The starting design is a nanobody set against a helix of its target, an ABM domain-containing protein from Actinomycetota.

Target sequence: MTVVKINAITVPAGQGPELEARFAARFAQGCMGDVDGFLGYELLRPVAGDTRYFVYTRWESDAAFQAWRTDGREAAHCDSSSPQVGTGADLLEFEAIDLAASPAAAAEG

Starting nanobody: QVQLQESGGGLVQAGGSLRLSCAASGSVSSILVITWYRQAPGKQREWVATMLPKDRALYASSVEGRFTLSRDNAKNTVYLQMNSLKPEDTAVYYCNLLQKGVDYWGQGTQVTVSS

Folding the sequences together gives this model.
Amino acid sequence: MTVVKINAITVPAGQGPELEARFAARFAQGCMGDVDGFLGYELLRPVAGDTRYFVYTRWESDAAFQAWRTDGREAAHCDSSSPQVGTGADLLEFEAIDLAASPAAAAEG
Amino acid sequence: QVQLQESGGGLVQAGGSLRLSCAASGSVSSILVITWYRQAPGKQREWVATMLPKDRALYASSVEGRFTLSRDNAKNTVYLQMNSLKPEDTAVYYCNLLQKGVDYWGQGTQVTVSS
Repeated sequence: MTVVKINAITVPAGQGPELEARFAARFAQGCMGDVDGFLGYELLRPVAGDTRYFVYTRWESDAAFQAWRTDGREAAHCDSSSPQVGTGADLLEFEAIDLAASPAAAAEG
Repeated sequence: QVQLQESGGGLVQAGGSLRLSCAASGSVSSILVITWYRQAPGKQREWVATMLPKDRALYASSVEGRFTLSRDNAKNTVYLQMNSLKPEDTAVYYCNLLQKGVDYWGQGTQVTVSS
């Protein structure tokens, strides 16, 4: 089951552009392309409702994420671990429900 | 093994201009991601600007509109054109190359803006 892992980053006022530049630099290096079970990510800039930046990541399974988190993060070569941007982070974890595969949705069609 | 050399610093009057260079040598890939930082005495290092592939550039708000990045890929060099300089721009300017997850740093070049 596809899972979503969001790293919600608290960013001091005025430091958003630096955070965006750091993620753009990491993305340009292409580091996560090799990671087993990784399906991609986006950096979400807050507009309304929440003030934090979200690193929205998608994974084939929770096991793939946990393997990366425990062993693969340092081996990926592009873990720029110490950005001076951000004062804290919360990990938000979700299962992605495939609405097209729902038995109720299929019966209606 | 990668070496970075900054150059182009110096003393300039307020309102003046300087162009800094960051030249990369050694085992440099064809794609340069170069970031400029600056540090004034007694202050934390401050992000200035980042040059990304395809000539995309990002700037700190304090320098946007005054500083411009460009590159010469044949020389593996990124330039920081600094216009309308202010005394607040006085600092040692460092370039950083991010390559294959590794940060490489130059030794820095001093920029001094007199009033």

Residues are numbered sequentially along each chain, not by an antibody scheme. The binder's framework residue Trp47 lies on target Pro17, Glu18 and Ala21. Its CDR loops cover a run of target alanines: Leu58 meets Ala21, Leu52 meets Ala24 and Ala25, Val33 meets Ala25, and Pro53 meets Ala28. CDR3 adds backbone hydrogen bonds to target Gln29 and His77.

All structures and effects here come from computational prediction and assessment of the interface, not from measurement. Each variant is built on and compared with the best design so far, called the template.

## Variant 1: L98F

What does an aromatic ring in CDR3, L98F, do?

Prediction: Binding is essentially unchanged. Phe98 keeps leucine's contacts with target Ala25 and Gln29 and adds Arg26, while binder Ile31 reaches target Ala28. The extra contact brings no clear benefit, and Leu98 stays.

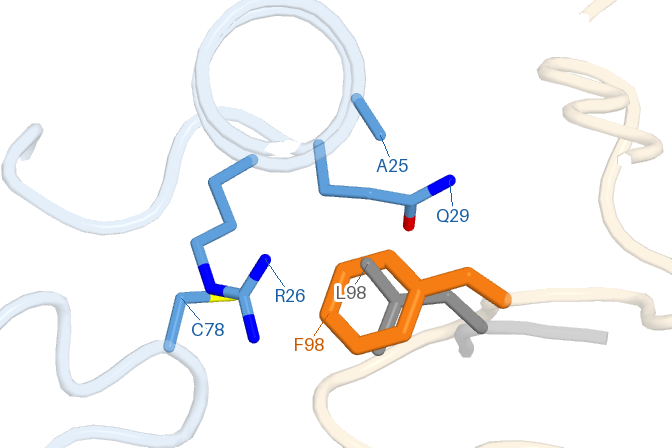
L98F beside target Ala25, Arg26 and Gln29, with the old side chain gray, the new one orange and target residues blue. The close-ups each come from a single predicted structure, whose polar contacts are dashed; some don't hold up in repeat predictions, and the text doesn't count them.

## Variant 2: K100I

What if K100I trades a CDR3 charge for a hydrophobic side chain?

Prediction: The variant comes out behind. Lys100 hydrogen-bonds through its backbone to target Gln29, whereas Ile100 only grazes that residue. Isoleucine has the same backbone groups, so the loss may reflect a shift in the loop.

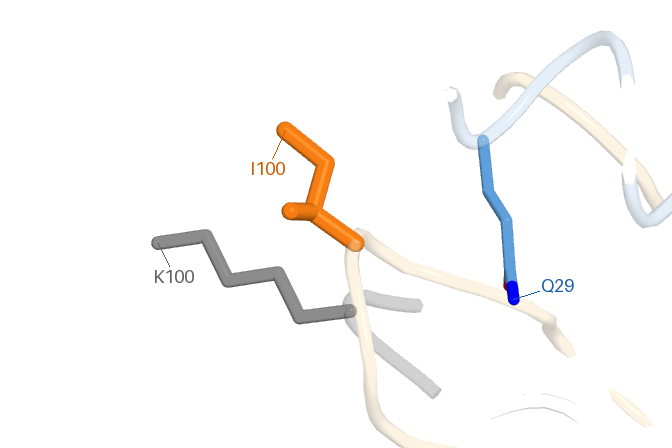
K100I beside target Gln29.

## Variant 3: L52Y

How does tyrosine fare in CDR2, as L52Y?

Prediction: The modelled interaction gets much weaker. Leu52 rests on target Ala24 and Ala25, but with tyrosine the binder cannot be placed reliably. Alanines let a partner approach closely, which may leave too little room for a ring here.

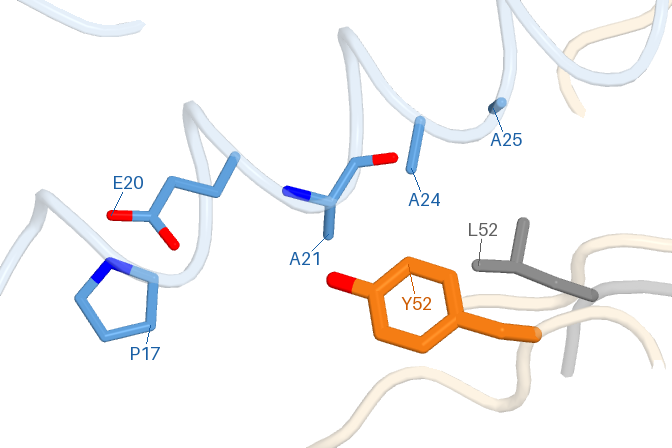
L52Y near target Ala21, Ala24 and Ala25.

## Variant 4: L58W and D103E

What follows from enlarging two side chains, with L58W in CDR2 and D103E in CDR3?

Prediction: The pair is predicted to bind better. Trp58 keeps leucine's contact with target Ala21 and extends to Ala24. Asp103 has no steady partner, but Glu103, one carbon longer, lies against target loop residues Ser80 and Ser81 and hydrogen-bonds to both. Binder Pro53 and Leu98 release target Ala28 and Ala25, respectively. Either edit could supply the gain, and both enter the template.

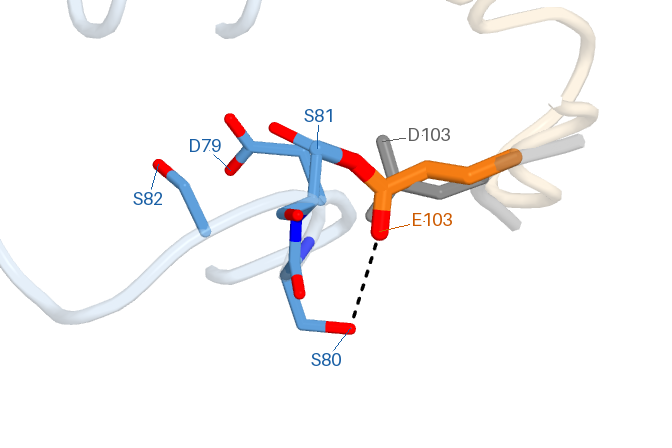
D103E beside the target loop from Asp79 to Ser82.

## Variant 5: L52M and G101D

Where does L52M in CDR2 lead when paired with G101D in CDR3?

Prediction: The effect is negative. Met52 covers target Ala24 and Ala25 as leucine does. Gly101 only brushes target Gln29 and Cys78, while Asp101 forms a salt bridge with Arg26. Binder Leu98 also moves from target Gln29 to Arg26. That rearrangement, or the loss of glycine's flexibility, may outweigh the bridge, though methionine could contribute too.

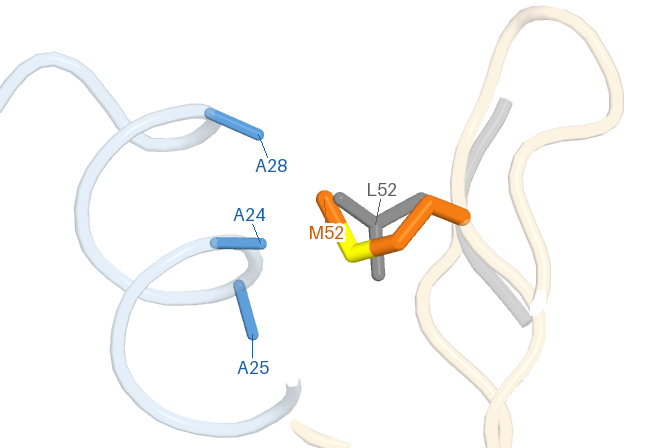
L52M beside target Ala24, Ala25 and Ala28.

## Variant 6: V33R

What happens when V33R puts arginine in CDR1?

Prediction: The variant falls far behind. Val33 sits on target Ala25, and with arginine no dependable binding arrangement emerges. A long, charged side chain probably fits poorly against that small, nonpolar patch.

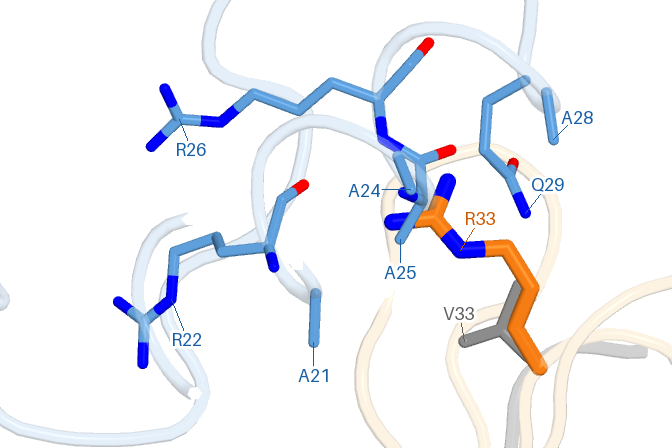
V33R laid onto the template's pose, near target Arg22, Ala25 and Arg26.

## Variant 7: R56K and E103D

How do two charge-preserving edits play out, R56K in CDR2 and E103D in CDR3?

Prediction: The modelled interaction weakens. Lys56 loses arginine's faint contact with target Ala24. Asp103 gives up the hydrogen bonds to target Ser80 and Ser81, and binder Leu98 leaves target Gln29. Shorter reach at 103 is the likelier cause, although it is not isolated.

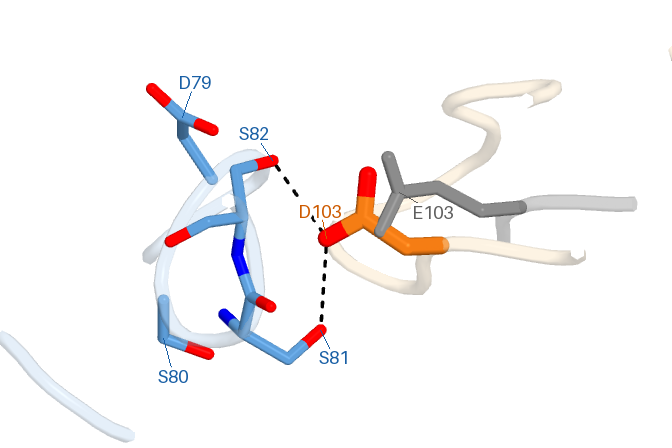
E103D beside target Ser80, Ser81 and Ser82.

## Variant 8: T50W

What does tryptophan do in CDR2, as T50W?

Prediction: The effect is strongly negative. Thr50 lies against target Ala21, and the tryptophan variant has no trustworthy placement. The large indole ring probably demands more space than this position offers.

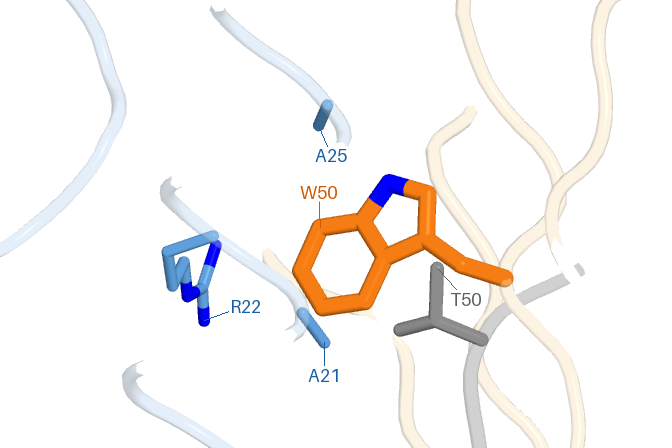
T50W near target Ala21, Arg22 and Ala25.

## Variant 9: E103N

What if E103N replaces the CDR3 acid with a neutral amide?

Prediction: The variant comes out level, so Glu103 stays. Asn103 hydrogen-bonds to target Ser81 and Ser82 in place of Ser80 and Ser81. This suggests that bonding to the serines matters more than carrying a negative charge.

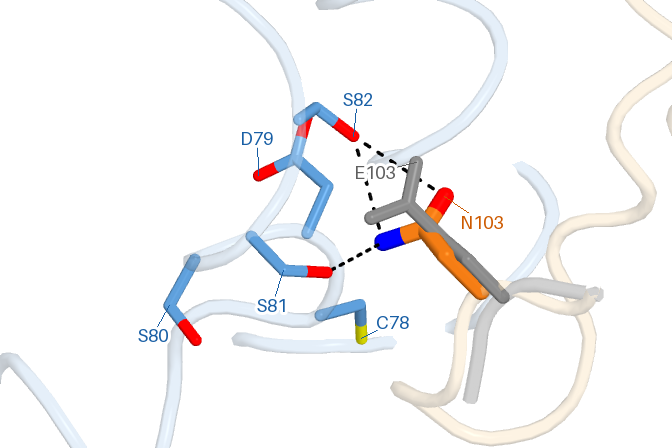
E103N beside target Ser80, Ser81 and Ser82.

## Variant 10: L52F and E103Q

How does L52F in CDR2 combine with E103Q in CDR3?

Prediction: The pair is predicted to bind much worse. Leu52's packing on the target alanines and Glu103's bonds to the serines give way to an uncertain pose. The earlier tyrosine result casts suspicion on the ring at 52, but glutamine's share is unknown.

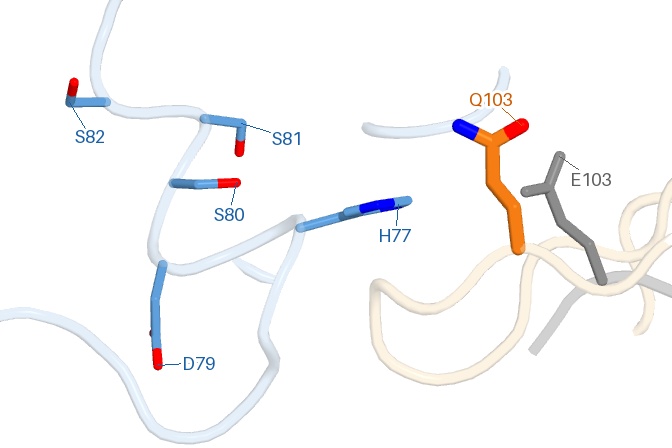
E103Q near target Asp79, Ser80, Ser81 and Ser82.

## Variant 11: L52P and L98Q

What comes of replacing two leucines, with L52P in CDR2 and L98Q in CDR3?

Prediction: The modelled interaction holds steady, and neither edit is kept. Pro52 retains target Ala24 but loses Ala25, while Gln98 adds a hydrogen bond to the existing contact with target Gln29. Binder Pro53 reaches target Ala28, and binder Trp58 bonds to Glu20. A level result can hide opposing effects.

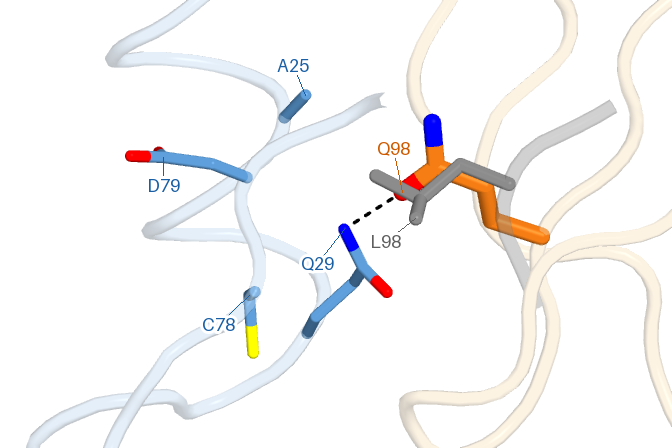
L98Q near target Ala25, Gln29 and Cys78.

## Variant 12: P53L

Does exchanging the CDR2 proline, P53L, matter?

Prediction: The effect is neutral. Neither proline in this template nor leucine holds a steady contact with the target, which may explain the indifference. Pro53 stays.

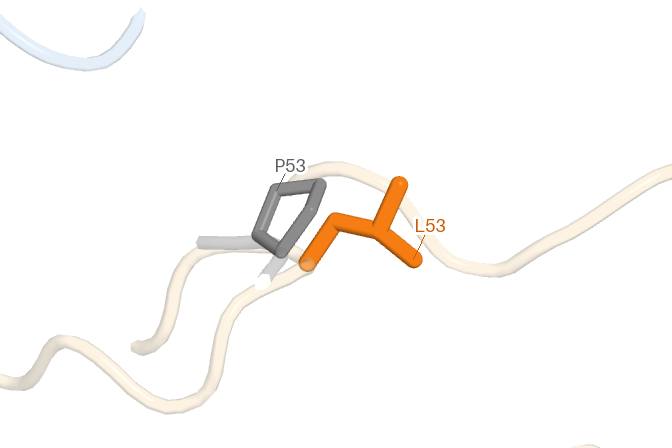
P53L, with no target residue close enough to draw.

## Variant 13: T50V and G101S

What if T50V removes a hydroxyl from CDR2 while G101S adds one to CDR3?

Prediction: The variant comes out behind. Val50 only skims target Ala21, where threonine rests against it. Ser101 replaces glycine's faint contacts with a hydrogen bond to the backbone of target Ala76, and binder Pro53, Trp58 and Leu98 gain packing. The looser fit at 50 or the loss of glycine may cost more than these additions return.

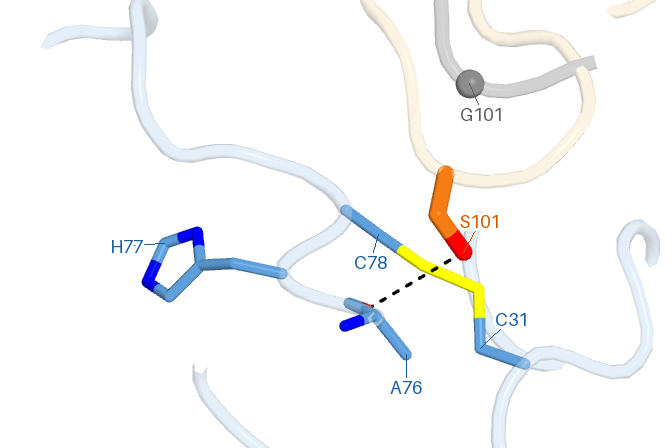
G101S near target Ala76, His77 and Cys78.

## Variant 14: L98Q

What does the CDR3 edit L98Q do alone?

Prediction: The modelled interaction gets stronger, and Gln98 joins the template. Leucine simply leans on target Gln29, whereas glutamine hydrogen-bonds to it, plausibly a better match for a polar amide. Since the same edit comes out level alongside L52P, proline appears to cancel its benefit.

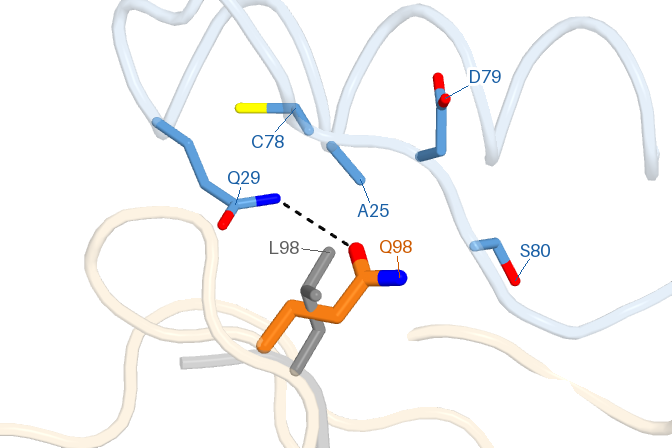
L98Q near target Gln29, Cys78 and Asp79.

## Variant 15: W58Y and E103Y

How do two tyrosines fare, W58Y in CDR2 and E103Y in CDR3?

Prediction: The pair is predicted to bind worse. Tyr58 keeps tryptophan's contacts with target Ala21 and Ala24 and adds Glu20. Tyr103 loses glutamate's hydrogen bonding to target Ser81 and only grazes the loop, making it the likelier, though unproven, cause.

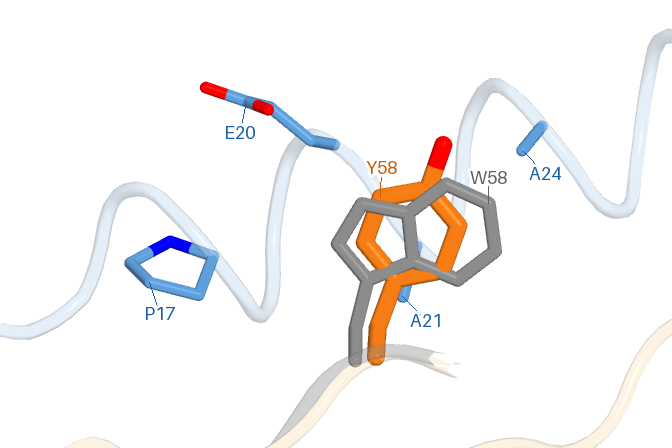
W58Y beside target Glu20, Ala21 and Ala24.

## Variant 16: T50I

What about isoleucine in CDR2, as T50I?

Prediction: The variant comes out far behind. Ile50 still meets target Ala21, and binder Gln98 gains a backbone bond to Gln29. However, binder Val33 leaves target Ala25, binder Tyr37 loses its hydrogen bond to Ser82, and Glu103 loses its bond to the Ser81 backbone. A little extra bulk here may unsettle the wider interface.

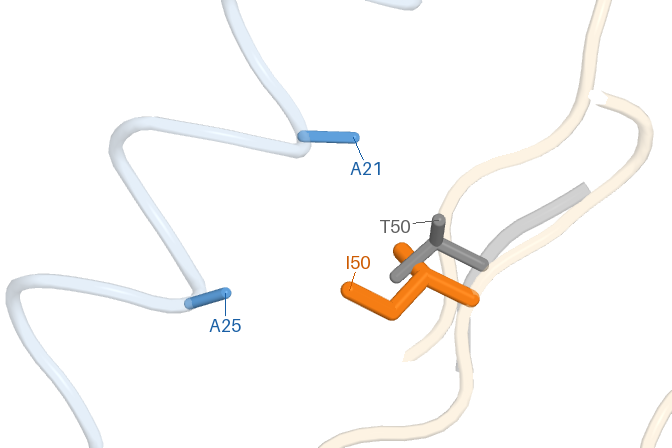
T50I beside target Ala21 and Ala25.

## Variant 17: L32Y

What changes with a ring in CDR1, L32Y?

Prediction: Binding stays about the same. Neither side chain at 32 steadily engages the target, and a new contact between binder Trp58 and target Pro17 brings no evident gain. Leu32 remains.

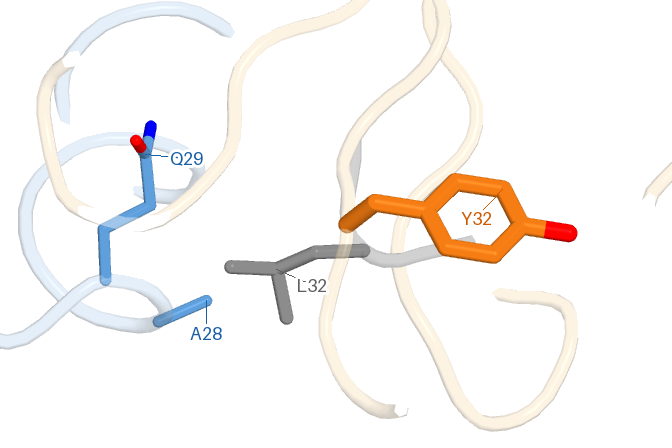
L32Y near target Ala28 and Gln29.

## Variant 18: L52V and K100T

What follows from shortening two side chains, with L52V in CDR2 and K100T in CDR3?

Prediction: The effect is positive, and both edits enter the template. Val52 keeps target Ala24 and Ala28 while releasing Ala25. Thr100 makes a backbone hydrogen bond to target Gln29, which Lys100 by now hardly reaches. Binder Pro53 gains target Ala28, and binder Trp58 bonds to Glu20. The loops may settle more snugly, but the credit cannot be divided.

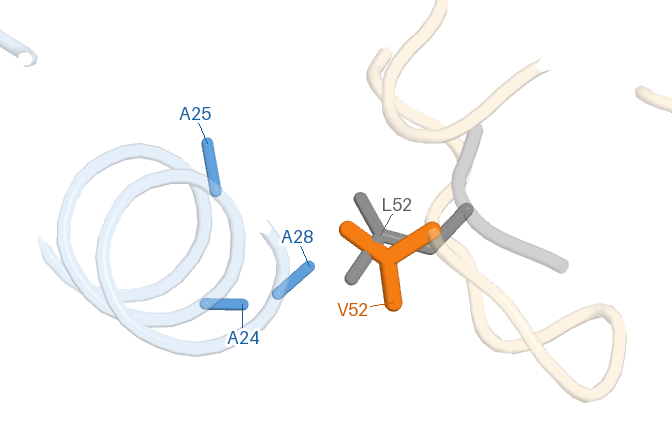
L52V beside target Ala24, Ala25 and Ala28.

## Variant 19: L32Y

How does the CDR1 edit L32Y behave on this template?

Prediction: The variant comes out level, and Leu32 stays. Leucine now touches target Gln29. Tyrosine loses that contact, and binder Thr100 loses its backbone bond to Gln29. The contacts do not explain why these losses cost so little.

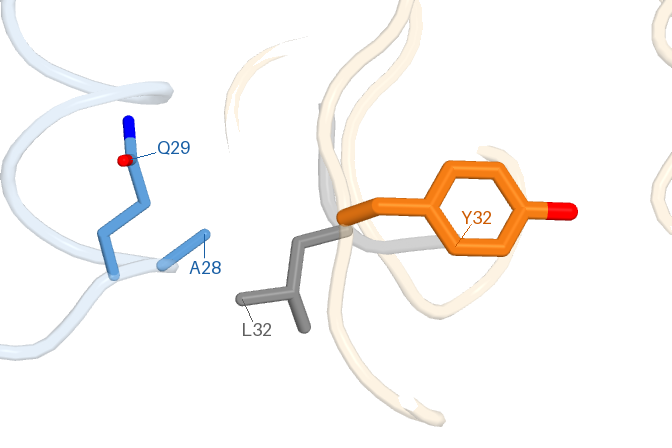
L32Y near target Ala28 and Gln29.

## What this target wants

The best design is variant 18, which carries L52V, L58W, L98Q, K100T and D103E. It is predicted to bind far better than the start, with a confidently modelled interface.

Final nanobody: QVQLQESGGGLVQAGGSLRLSCAASGSVSSILVITWYRQAPGKQREWVATMVPKDRAWYASSVEGRFTLSRDNAKNTVYLQMNSLKPEDTAVYYCNLQQTGVEYWGQGTQVTVSS

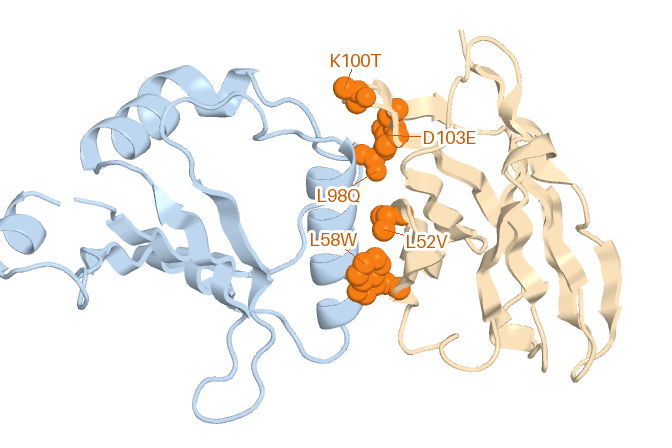
The final complex, with the target pale blue, the binder pale orange and side chains that differ from the start as orange spheres.

Against the target's alanine-rich helix, the predictions favor compact binder side chains: Val33 on Ala25, Thr50 on Ala21, and Val52 and Pro53 around Ala28. Large rings have a place toward the helix's start, where binder Trp47 covers Pro17, Glu18 and Ala21, and Trp58 covers Glu20, Ala21 and Ala24.

Elsewhere they favor hydrogen bonds. Target Gln29 engages the backbone of binder Thr100 and Gly101. Glutamine at 98 is the only edit predicted to help on its own, although its bond to Gln29 is not among the final design's contacts. The target's serine loop pairs with binder framework Tyr37 and with Glu103, where asparagine does about as well.

The predictions argue against arginine at 33, tryptophan or isoleucine at 50, aromatic rings at 52 and isoleucine at 100. More tentatively, since the evidence comes from paired edits, they favor keeping Gly101 and avoiding aspartate or tyrosine at 103. An added contact, even a salt bridge, does not by itself ensure better predicted binding.